Interviewer: The target is a DUF3237 domain-containing protein from Eubacteriales, or possibly one domain of it: MEMKKYPLPAPKFEKLFRAEVLLGDVYPLGNIGGGYQEIVAVTGGSFEGSIHGEIMSFGGDWGLLYDDTVNNLDTKYLLKTDDGAYISVHCRGRLIMSLEDMQKSDEGLLAEEDYYFRQSISFTTGADPYRWMNEIVAVGISAITDDGNICLDVYKLI

The starting binder is a nanobody, numbered sequentially along its chain: QVQLQESGGGLVQAGGSLRLSCAVSGSIFRILSTDWYRQAPGKQRELVASLSYYGTTNYADSVKGRFTITRDNAKNTVYLQMNSLKPEDTAVYYCHALVSTGSYFSSIEHYWGQGTQVTVSS

Structure prediction before any mutation:
């Protein structure tokens, strides 16, 4: 099958903000027949950059682990900007980490580049200063912090 | 928070079979694997068999094809079926659980049973 020739631009990205997402309780659903599932609560955090504010103590991640190595993240949480706007965040991601990697991480022997943690991100808001966020596709470059929370840089595809 | 109790050890002649059991109790959430280790006199403790929560198994080369690890989820019990036993299999066998206590399996704890003696006579 031959693809039609359409010139498309190479992808470019603009950094929007750095976020720290604080995690709380873990609610194990267990083996659901297609993997192991657990829900991880979001308890707060902050974001700083082109937009800035706090992350509300609301939301969570419905993670699905399969093959002992791949965690599918399905995360929803809520941003509150410093000027009072609410922005809903929906992330779908991949965290690739074997049992060996988990042990290295526990021993302080795993660097952020030694595992794959990437997210697709969409935003929803009715607040006028931020409505442009409804119209973009964004990605996150993420890491698990030493205290078990999430740090990510969020980029808009331009 | 996790407690492990082994049973099924004993004396057996070479070529014989034994089935070890490991009953798991307490807070069983977040168990990543349940495993069997063994320690012969004067030697270091070594991994014999591993069973992940997803069902992935791993075996030491010295027991390949002779030992089988299985799990009964209804009883929270892990078994080690040991066939074609050899005198060099003589050891104290320990049940072990690898437990994550952090988000996304970021923190790891090790839990051990008290062990059960297996003696294989020639």
């Amino acid at each position: 099958m031959e693809m039609k020739k359409y010139p498309l631009p190479a992808p470019k990205f603009e950094k929007l903000f750095r976020a720290e997402v604080l995690l709380g309780d873990v609610y194990p659903l267990g083996n659901i027949g297609g993997g192991y599932q657990e829900i991880v609560a979001v308890t707060g955090g902050s974001f700083e950059g082109s937009i800035h504010g706090e992350i509300m103590s609301f939301g969570g991640d419905w993670g699905l682990l399969y093959d002992d190595t791949v965690n599918n993240l399905d995360t929803k949480y809520l941003l509150k900007t410093d000027d009072g706007a609410y922005i809903s965040v929906h992330c779908r991601g991949r965290l690739i980490m074997s049992l060996e990697d988990m042990q290295k991480s526990d021993e302080g022997l795993l660097a952020e580049e030694d595992y794959y943690f990437r997210q697709s991100i969409s935003f929803t808001t009715g607040a006028d200063p931020y409505r442009w966020m409804n119209e973009i596709v964004a990605v996150g470059i993420s890491a698990i912090t030493d205290d078990g929370n999430i740090c990510l840089d969020v980029y808009k595809l331009i | 928070q996790v407690q492990l109790q082994e049973s099924g050890g004993g004396l057996v002649q070479a070529g014989g079979s034994l089935r070890l059991s490991c009953a798991v109790s307490g807070s069983i959430f977040r168990i990543l694997s349940t495993d069997w280790y063994r320690q012969a006199p004067g030697k270091q403790r070594e991994l014999v068999a591993s069973l992940s929560y997803y069902g992935t198994t791993n075996y030491a080369d010295s027991v390949k094809g002779r030992f089988t690890i299985t799990r009964d989820n209804a009883k929270n019990t892990v078994y080690l079926q040991m066939n074609s036993l050899k005198p060099e299999d003589t050891a104290v066998y320990y049940c072990h659980a690898l437990v994550s206590t952090g988000s996304y399996f970021s923190s790891i704890e090790h839990y051990w049973g008290q062990g059960t003696q297996v003696t294989v006579s020639s």

What is the site like?

Designer: It spans target strands, a helical stretch around Met102 and a loop containing Asp68. The starting binder has no reliable pose. All structures and effects here come from computation, not experiment. Each mutant is built on the best design so far, the template.

Interviewer: Does pairing p.Phe29Met in CDR1 with p.Phe105Ile in CDR3 reduce the binder's hold?

Designer: Neither original residue has known contacts. Yes, the predicted hold is reduced. This mutant cannot be placed reliably either, so no contacts explain the loss.

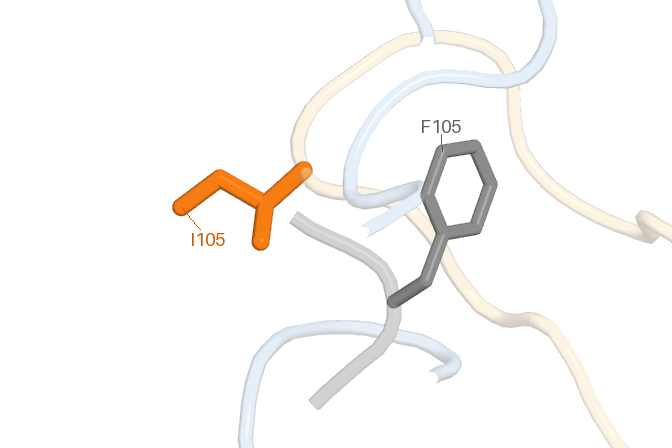
The p.Phe105Ile swap, old binder overlaid on the new pose, with the old side chain gray, the new one orange and no target residue (blue in these close-ups) near enough to draw. In every panel, a dashed line is a polar contact in that particular model; a bond that most other predictions lack is treated as absent in the text.

Interviewer: Would you expect p.Ser52Met in CDR2 with p.Ile108Phe in CDR3, again without known contacts, to loosen the hold?

Designer: No, it is predicted to tighten, and a credible pose appears. Met52 rests against the target's Asp68, Leu99 and Met102, and Phe108 against its Met102, Ser105 and Asp106. Larger nonpolar side chains probably cover the helix better, though their shares cannot be separated. This becomes the template.

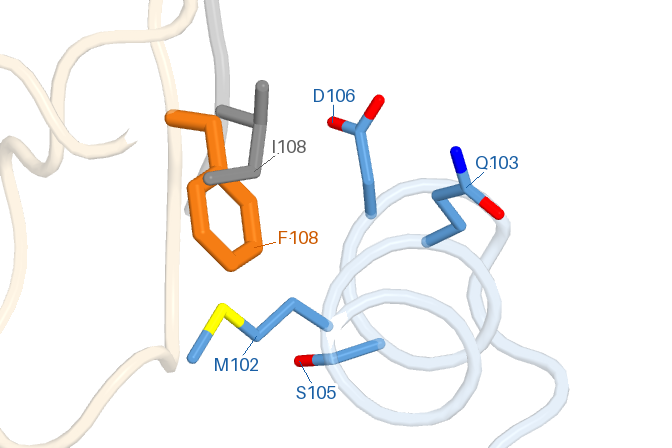
The p.Ile108Phe swap with target Met102, Gln103, Ser105 and Asp106.

Interviewer: The binder's Ser106, in CDR3, only grazes target Ser105, Ile144 and Gly148. Is p.Ser106Asp likely to make it stickier?

Designer: No, the prediction is less sticky. The aspartate meets target Ile144 and makes a backbone hydrogen bond to target Leu110, but the binder's Met52 loses target Met102. A charge may sit poorly in these nonpolar surroundings.

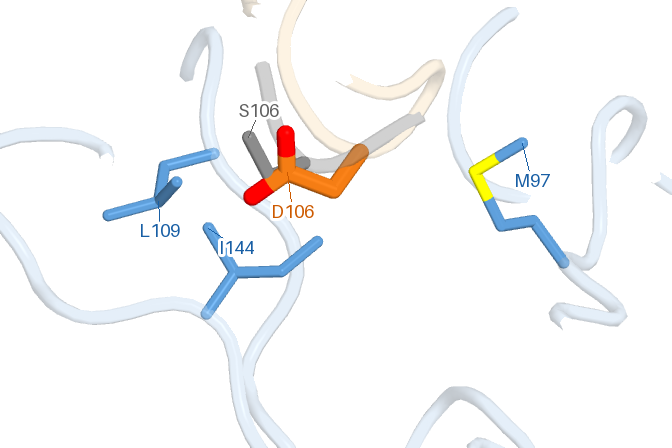
The p.Ser106Asp swap, old binder overlaid on the new pose, with target Met97, Leu109 and Ile144.

Interviewer: Tyr54 in CDR2 lies against target Gly35, Tyr66, Asp67 and Asp68, hydrogen-bonding to Asp68 and the Tyr36 backbone. If I introduce p.Tyr54Arg, does binding go down?

Designer: Yes, predicted binding drops. Arginine stays beside the target's aspartates but loses Gly35, Tyr66 and the Tyr36 bond. The spot seems to favor a ring over a complementary charge.

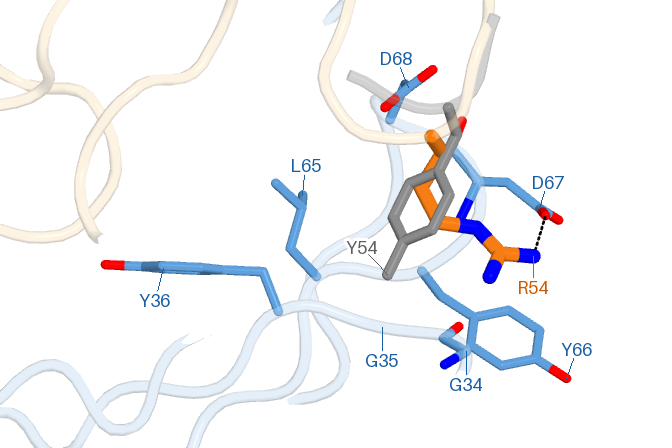
The p.Tyr54Arg swap with target Gly35, Tyr36, Tyr66, Asp67 and Asp68.

Interviewer: Tyr104 in CDR3 sits among target Leu23, Val40, Leu73, Leu95, Ile144 and Ile150, and hydrogen-bonds to Asp61. Tell me what p.Tyr104Glu does to affinity, together with p.Tyr54Phe at the site we just discussed.

Designer: The pair lowers predicted affinity sharply, and no dependable pose remains. Glutamate in a greasy pocket beside an aspartate is a plausible cause, but this mutant does not isolate either swap.

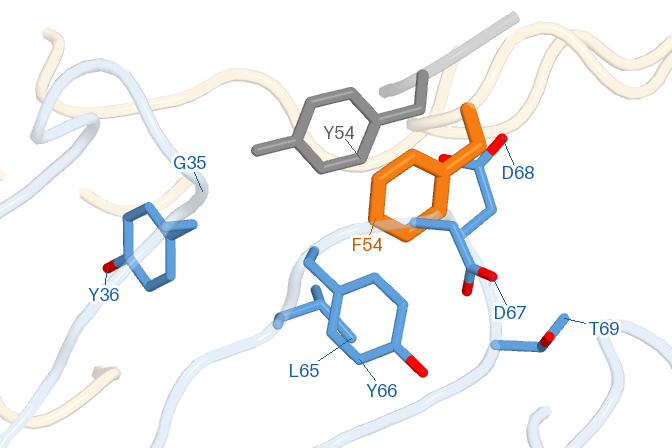
The p.Tyr54Phe swap, mutant overlaid on the earlier pose, with target Gly35, Tyr36, Leu65 and Asp68.

Interviewer: The binder's Ser103, in CDR3, touches target Val40. Label p.Ser103Asp as gain, loss or neutral.

Designer: A large predicted loss, with the pose now uncertain. Burying a carboxylate against valine probably costs too much in lost hydration.

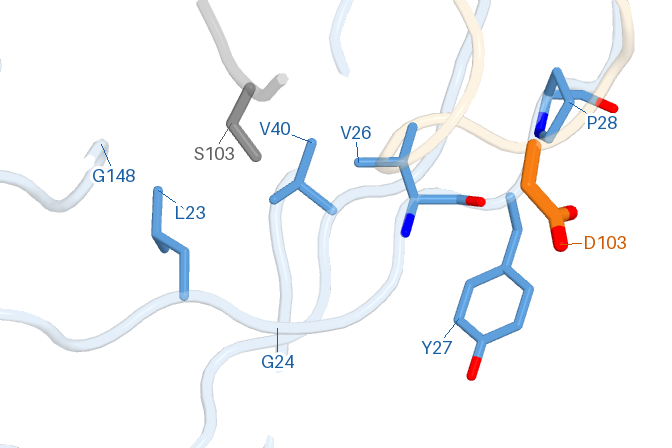
The p.Ser103Asp swap, mutant overlaid on the earlier pose, with target Leu23, Val26, Val40 and Gly148.

Interviewer: Tyr53 in CDR2 hydrogen-bonds to target Asn31 and, through its backbone, to Asp68. Does p.Tyr53Gly reduce the hold?

Designer: No, the modelled hold is about the same. Glycine keeps the backbone bond and the binder's Tyr54 picks up Asn31, which may make the ring dispensable. The template stays.

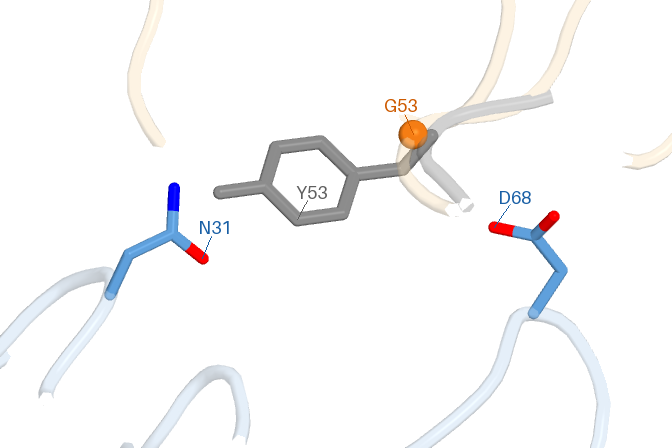
The p.Tyr53Gly swap with target Asn31 and Asp68.

Interviewer: The binder's Phe105 leans on target Met97 and Met102, with a backbone bond to target Ser105. Would you expect p.Phe105Val to loosen the hold?

Designer: Yes, it loosens in the prediction. The pose shifts, with valine moving to target Tyr36 and Glu38, and the binder's Phe108 and His110 both leave target Asp106. Valine is probably too short to cover the methionines.

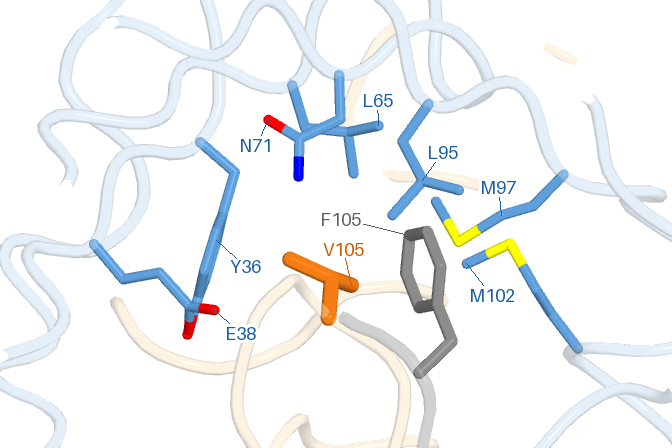
The p.Phe105Val swap with target Tyr36, Glu38, Met97 and Met102.

Interviewer: Arg30 in CDR1 forms a salt bridge with target Glu38, and Ser103 touches target Val40. Is p.Arg30His with p.Ser103Met likely to make the binder stickier?

Designer: No, predicted stickiness hardly changes. His30 touches target Pro28 and hydrogen-bonds to Tyr36, while Met103 spreads over target Tyr36, Glu38, Leu65 and Asn71. The new packing may offset the lost salt bridge. Neither swap is kept.

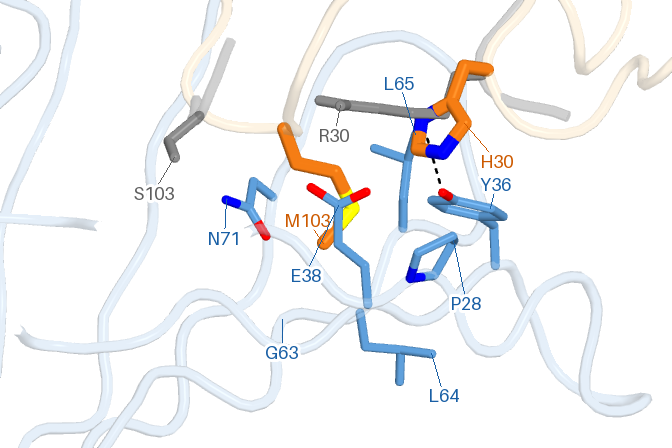
The p.Arg30His and p.Ser103Met swaps, old binder overlaid on the new pose, with target Pro28, Tyr36, Glu38, Leu65 and Asn71.

Interviewer: Asn58 in CDR2 just brushes target Leu99. If I introduce p.Asn58Trp, does binding go down?

Designer: No, predicted binding holds steady. Tryptophan finds no lasting contact, so its bulk apparently goes unused at this edge, and it is left out.

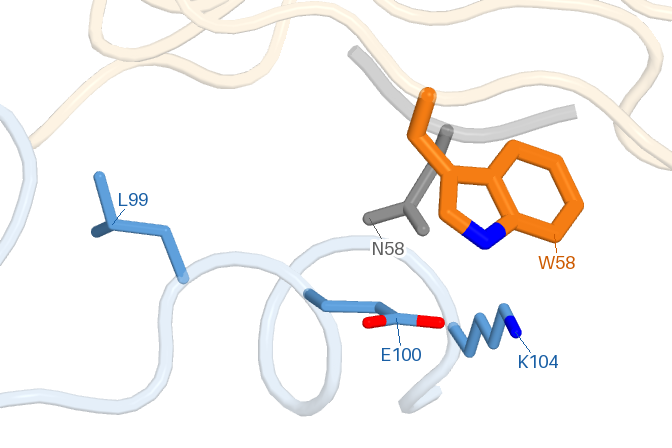
The p.Asn58Trp swap with target Leu99, Glu100 and Lys104.

Interviewer: Gly55 in CDR2 makes a backbone bond to target Asp68, and Ser106 skims the surface near target Ile144. What does p.Gly55Asn with p.Ser106Asp do to affinity?

Designer: Predicted affinity falls steeply, and the binder can no longer be placed with confidence. The aspartate alone does less harm, so losing glycine likely adds to it, perhaps by straining the turn.

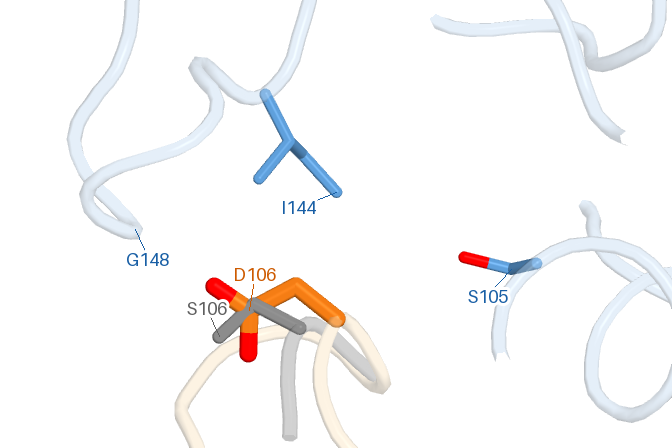
The p.Ser106Asp swap with target Ser105, Ile144 and Gly148.

Interviewer: Thr56 in CDR2 nestles against target Asp68, hydrogen-bonding through both side chain and backbone. Is p.Thr56Lys a gain, a loss or neutral?

Designer: A predicted loss. Lysine forms a salt bridge with Asp68, but the pose moves, and threonine's bonds go, as does the backbone bond from the binder's Tyr53. Closely fitted hydrogen bonds seem worth more here than charge pairing.

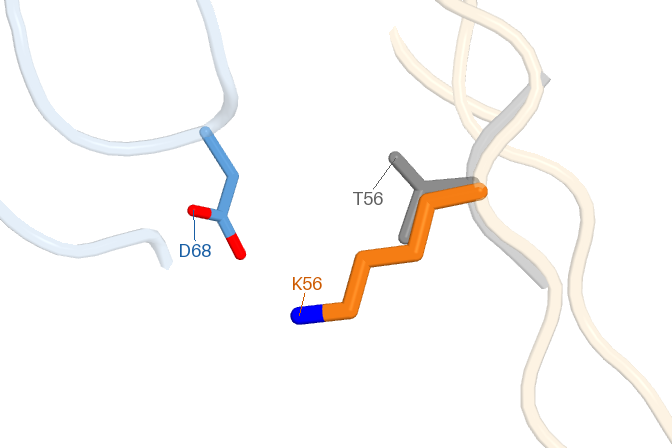
The p.Thr56Lys swap, old binder overlaid on the new pose, with target Asp68.

Interviewer: Met52 touches target Asp68, Leu99 and Met102, and Gly55 bonds to Asp68. Does p.Met52Arg with p.Gly55Lys reduce the hold?

Designer: Yes, the computed hold weakens. Arg52 gains a salt bridge to Asp68 but gives up Met102, and Lys55 has no stable contact. Again a salt bridge seems not to repay what is lost, though either swap could be responsible.

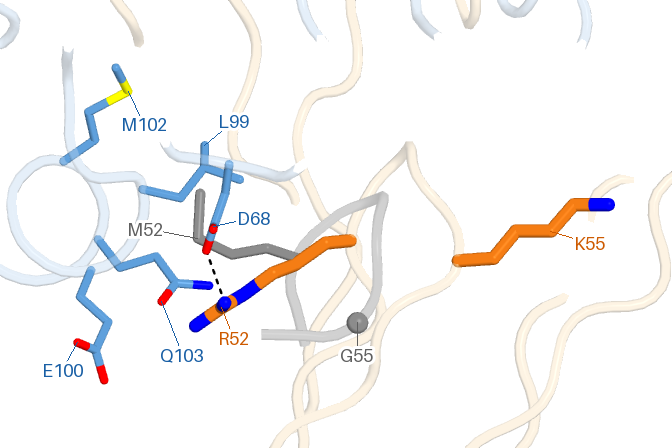
The p.Met52Arg and p.Gly55Lys swaps with target Asp68, Leu99 and Met102.

Interviewer: Phe108 lies on target Met102, Ser105 and Asp106. Would you expect p.Phe108Tyr to loosen the hold?

Designer: Yes, it is predicted to loosen, and the pose becomes doubtful. The hydroxyl may be hard to accommodate against the helix, but there are no contacts to confirm that.

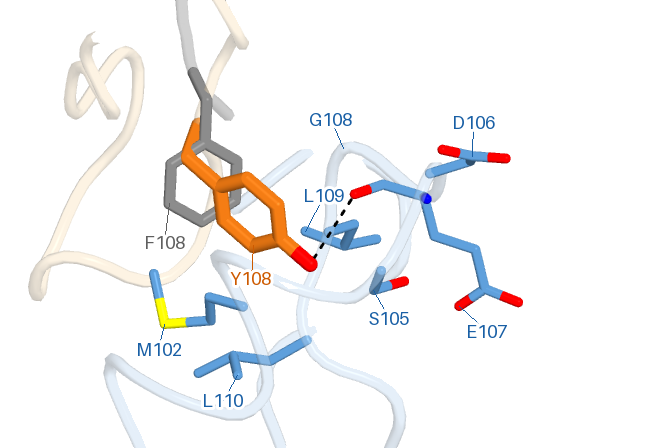
The p.Phe108Tyr swap with target Met102, Ser105 and Asp106.

Interviewer: Tyr54 lies along target Gly35 and Tyr66 to Asp68, with a hydrogen bond to the Tyr36 backbone. Is p.Tyr54Phe alone likely to make the binder stickier?

Designer: Yes, much stickier in the prediction. The Tyr36 bond goes, but the ring keeps its other contacts and now packs against target Tyr36 and Leu65. The binder's Tyr53 also reaches Tyr36. Without its hydroxyl, the ring probably settles more snugly. This also points to p.Tyr104Glu as the cause of the earlier pair's collapse. The mutant becomes the template.

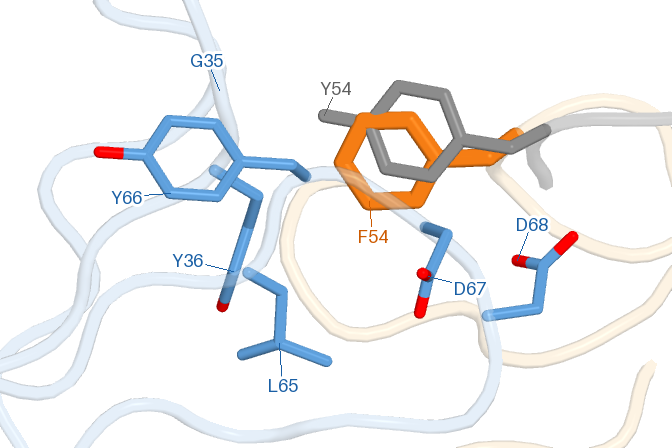
The p.Tyr54Phe swap with target Gly35, Tyr36, Leu65, Tyr66, Asp67 and Asp68.

Interviewer: Leu98 in CDR3 has no consistent contact, while Phe105 touches target Met97, Met102 and Ser105. If I introduce p.Leu98Phe with p.Phe105Tyr, does binding go down?

Designer: No, predicted binding goes up. Phe98 reaches target Leu99, Met102, Gln103 and Asp106. Tyr105 keeps the old contacts and adds target Leu95, and the binder's Tyr104 gains target Phe117. Fuller aromatic packing probably helps, though neither swap can be credited alone. Both are kept.

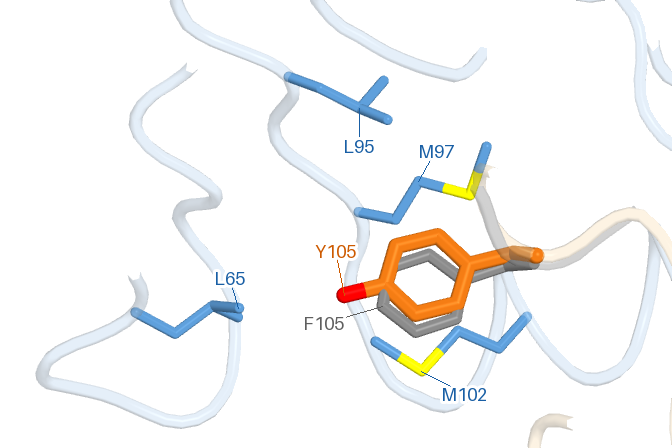
The p.Phe105Tyr swap with target Leu65, Leu95, Met97 and Met102.

Interviewer: Which design comes out best overall?

Designer: That last one, carrying p.Ser52Met, p.Tyr54Phe, p.Leu98Phe, p.Phe105Tyr and p.Ile108Phe. It is predicted to bind far better than the start, with a confidently modelled interface: QVQLQESGGGLVQAGGSLRLSCAVSGSIFRILSTDWYRQAPGKQRELVASLMYFGTTNYADSVKGRFTITRDNAKNTVYLQMNSLKPEDTAVYYCHAFVSTGSYYSSFEHYWGQGTQVTVSS

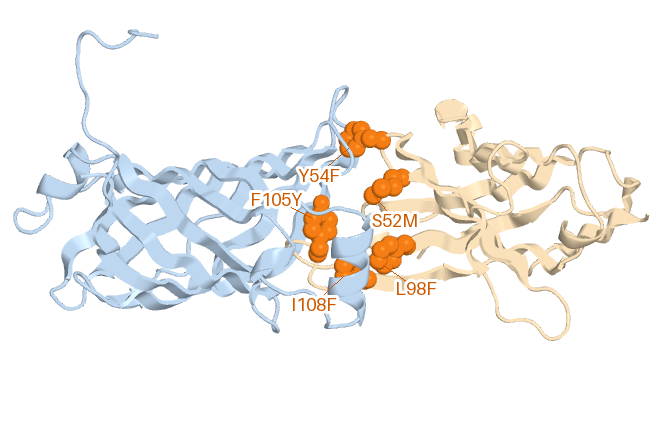
The final complex, target pale blue and binder pale orange, with side chains that differ from the start as orange spheres.

Interviewer: So what does this target want from a binder?

Designer: The predictions favor the binder's Tyr104 in the nonpolar pocket, hydrogen-bonded to target Asp61. Along the target's helix and nearby Met97, they favor Phe98, Phe108 and an aromatic ring at 105, with Met52 against target Leu99. In CDR2 they favor Phe54 beside target Tyr36 and Leu65, and Gly55 and Thr56 maintaining the hydrogen bonds around target Asp68. Binder positions 53 and 58 look tolerant.

They disfavor acidic residues at binder positions 103, 104 and 106, valine at 105, a ring hydroxyl at 54 or 108, and trading CDR2's close fit for positive charges aimed at the target's Asp68.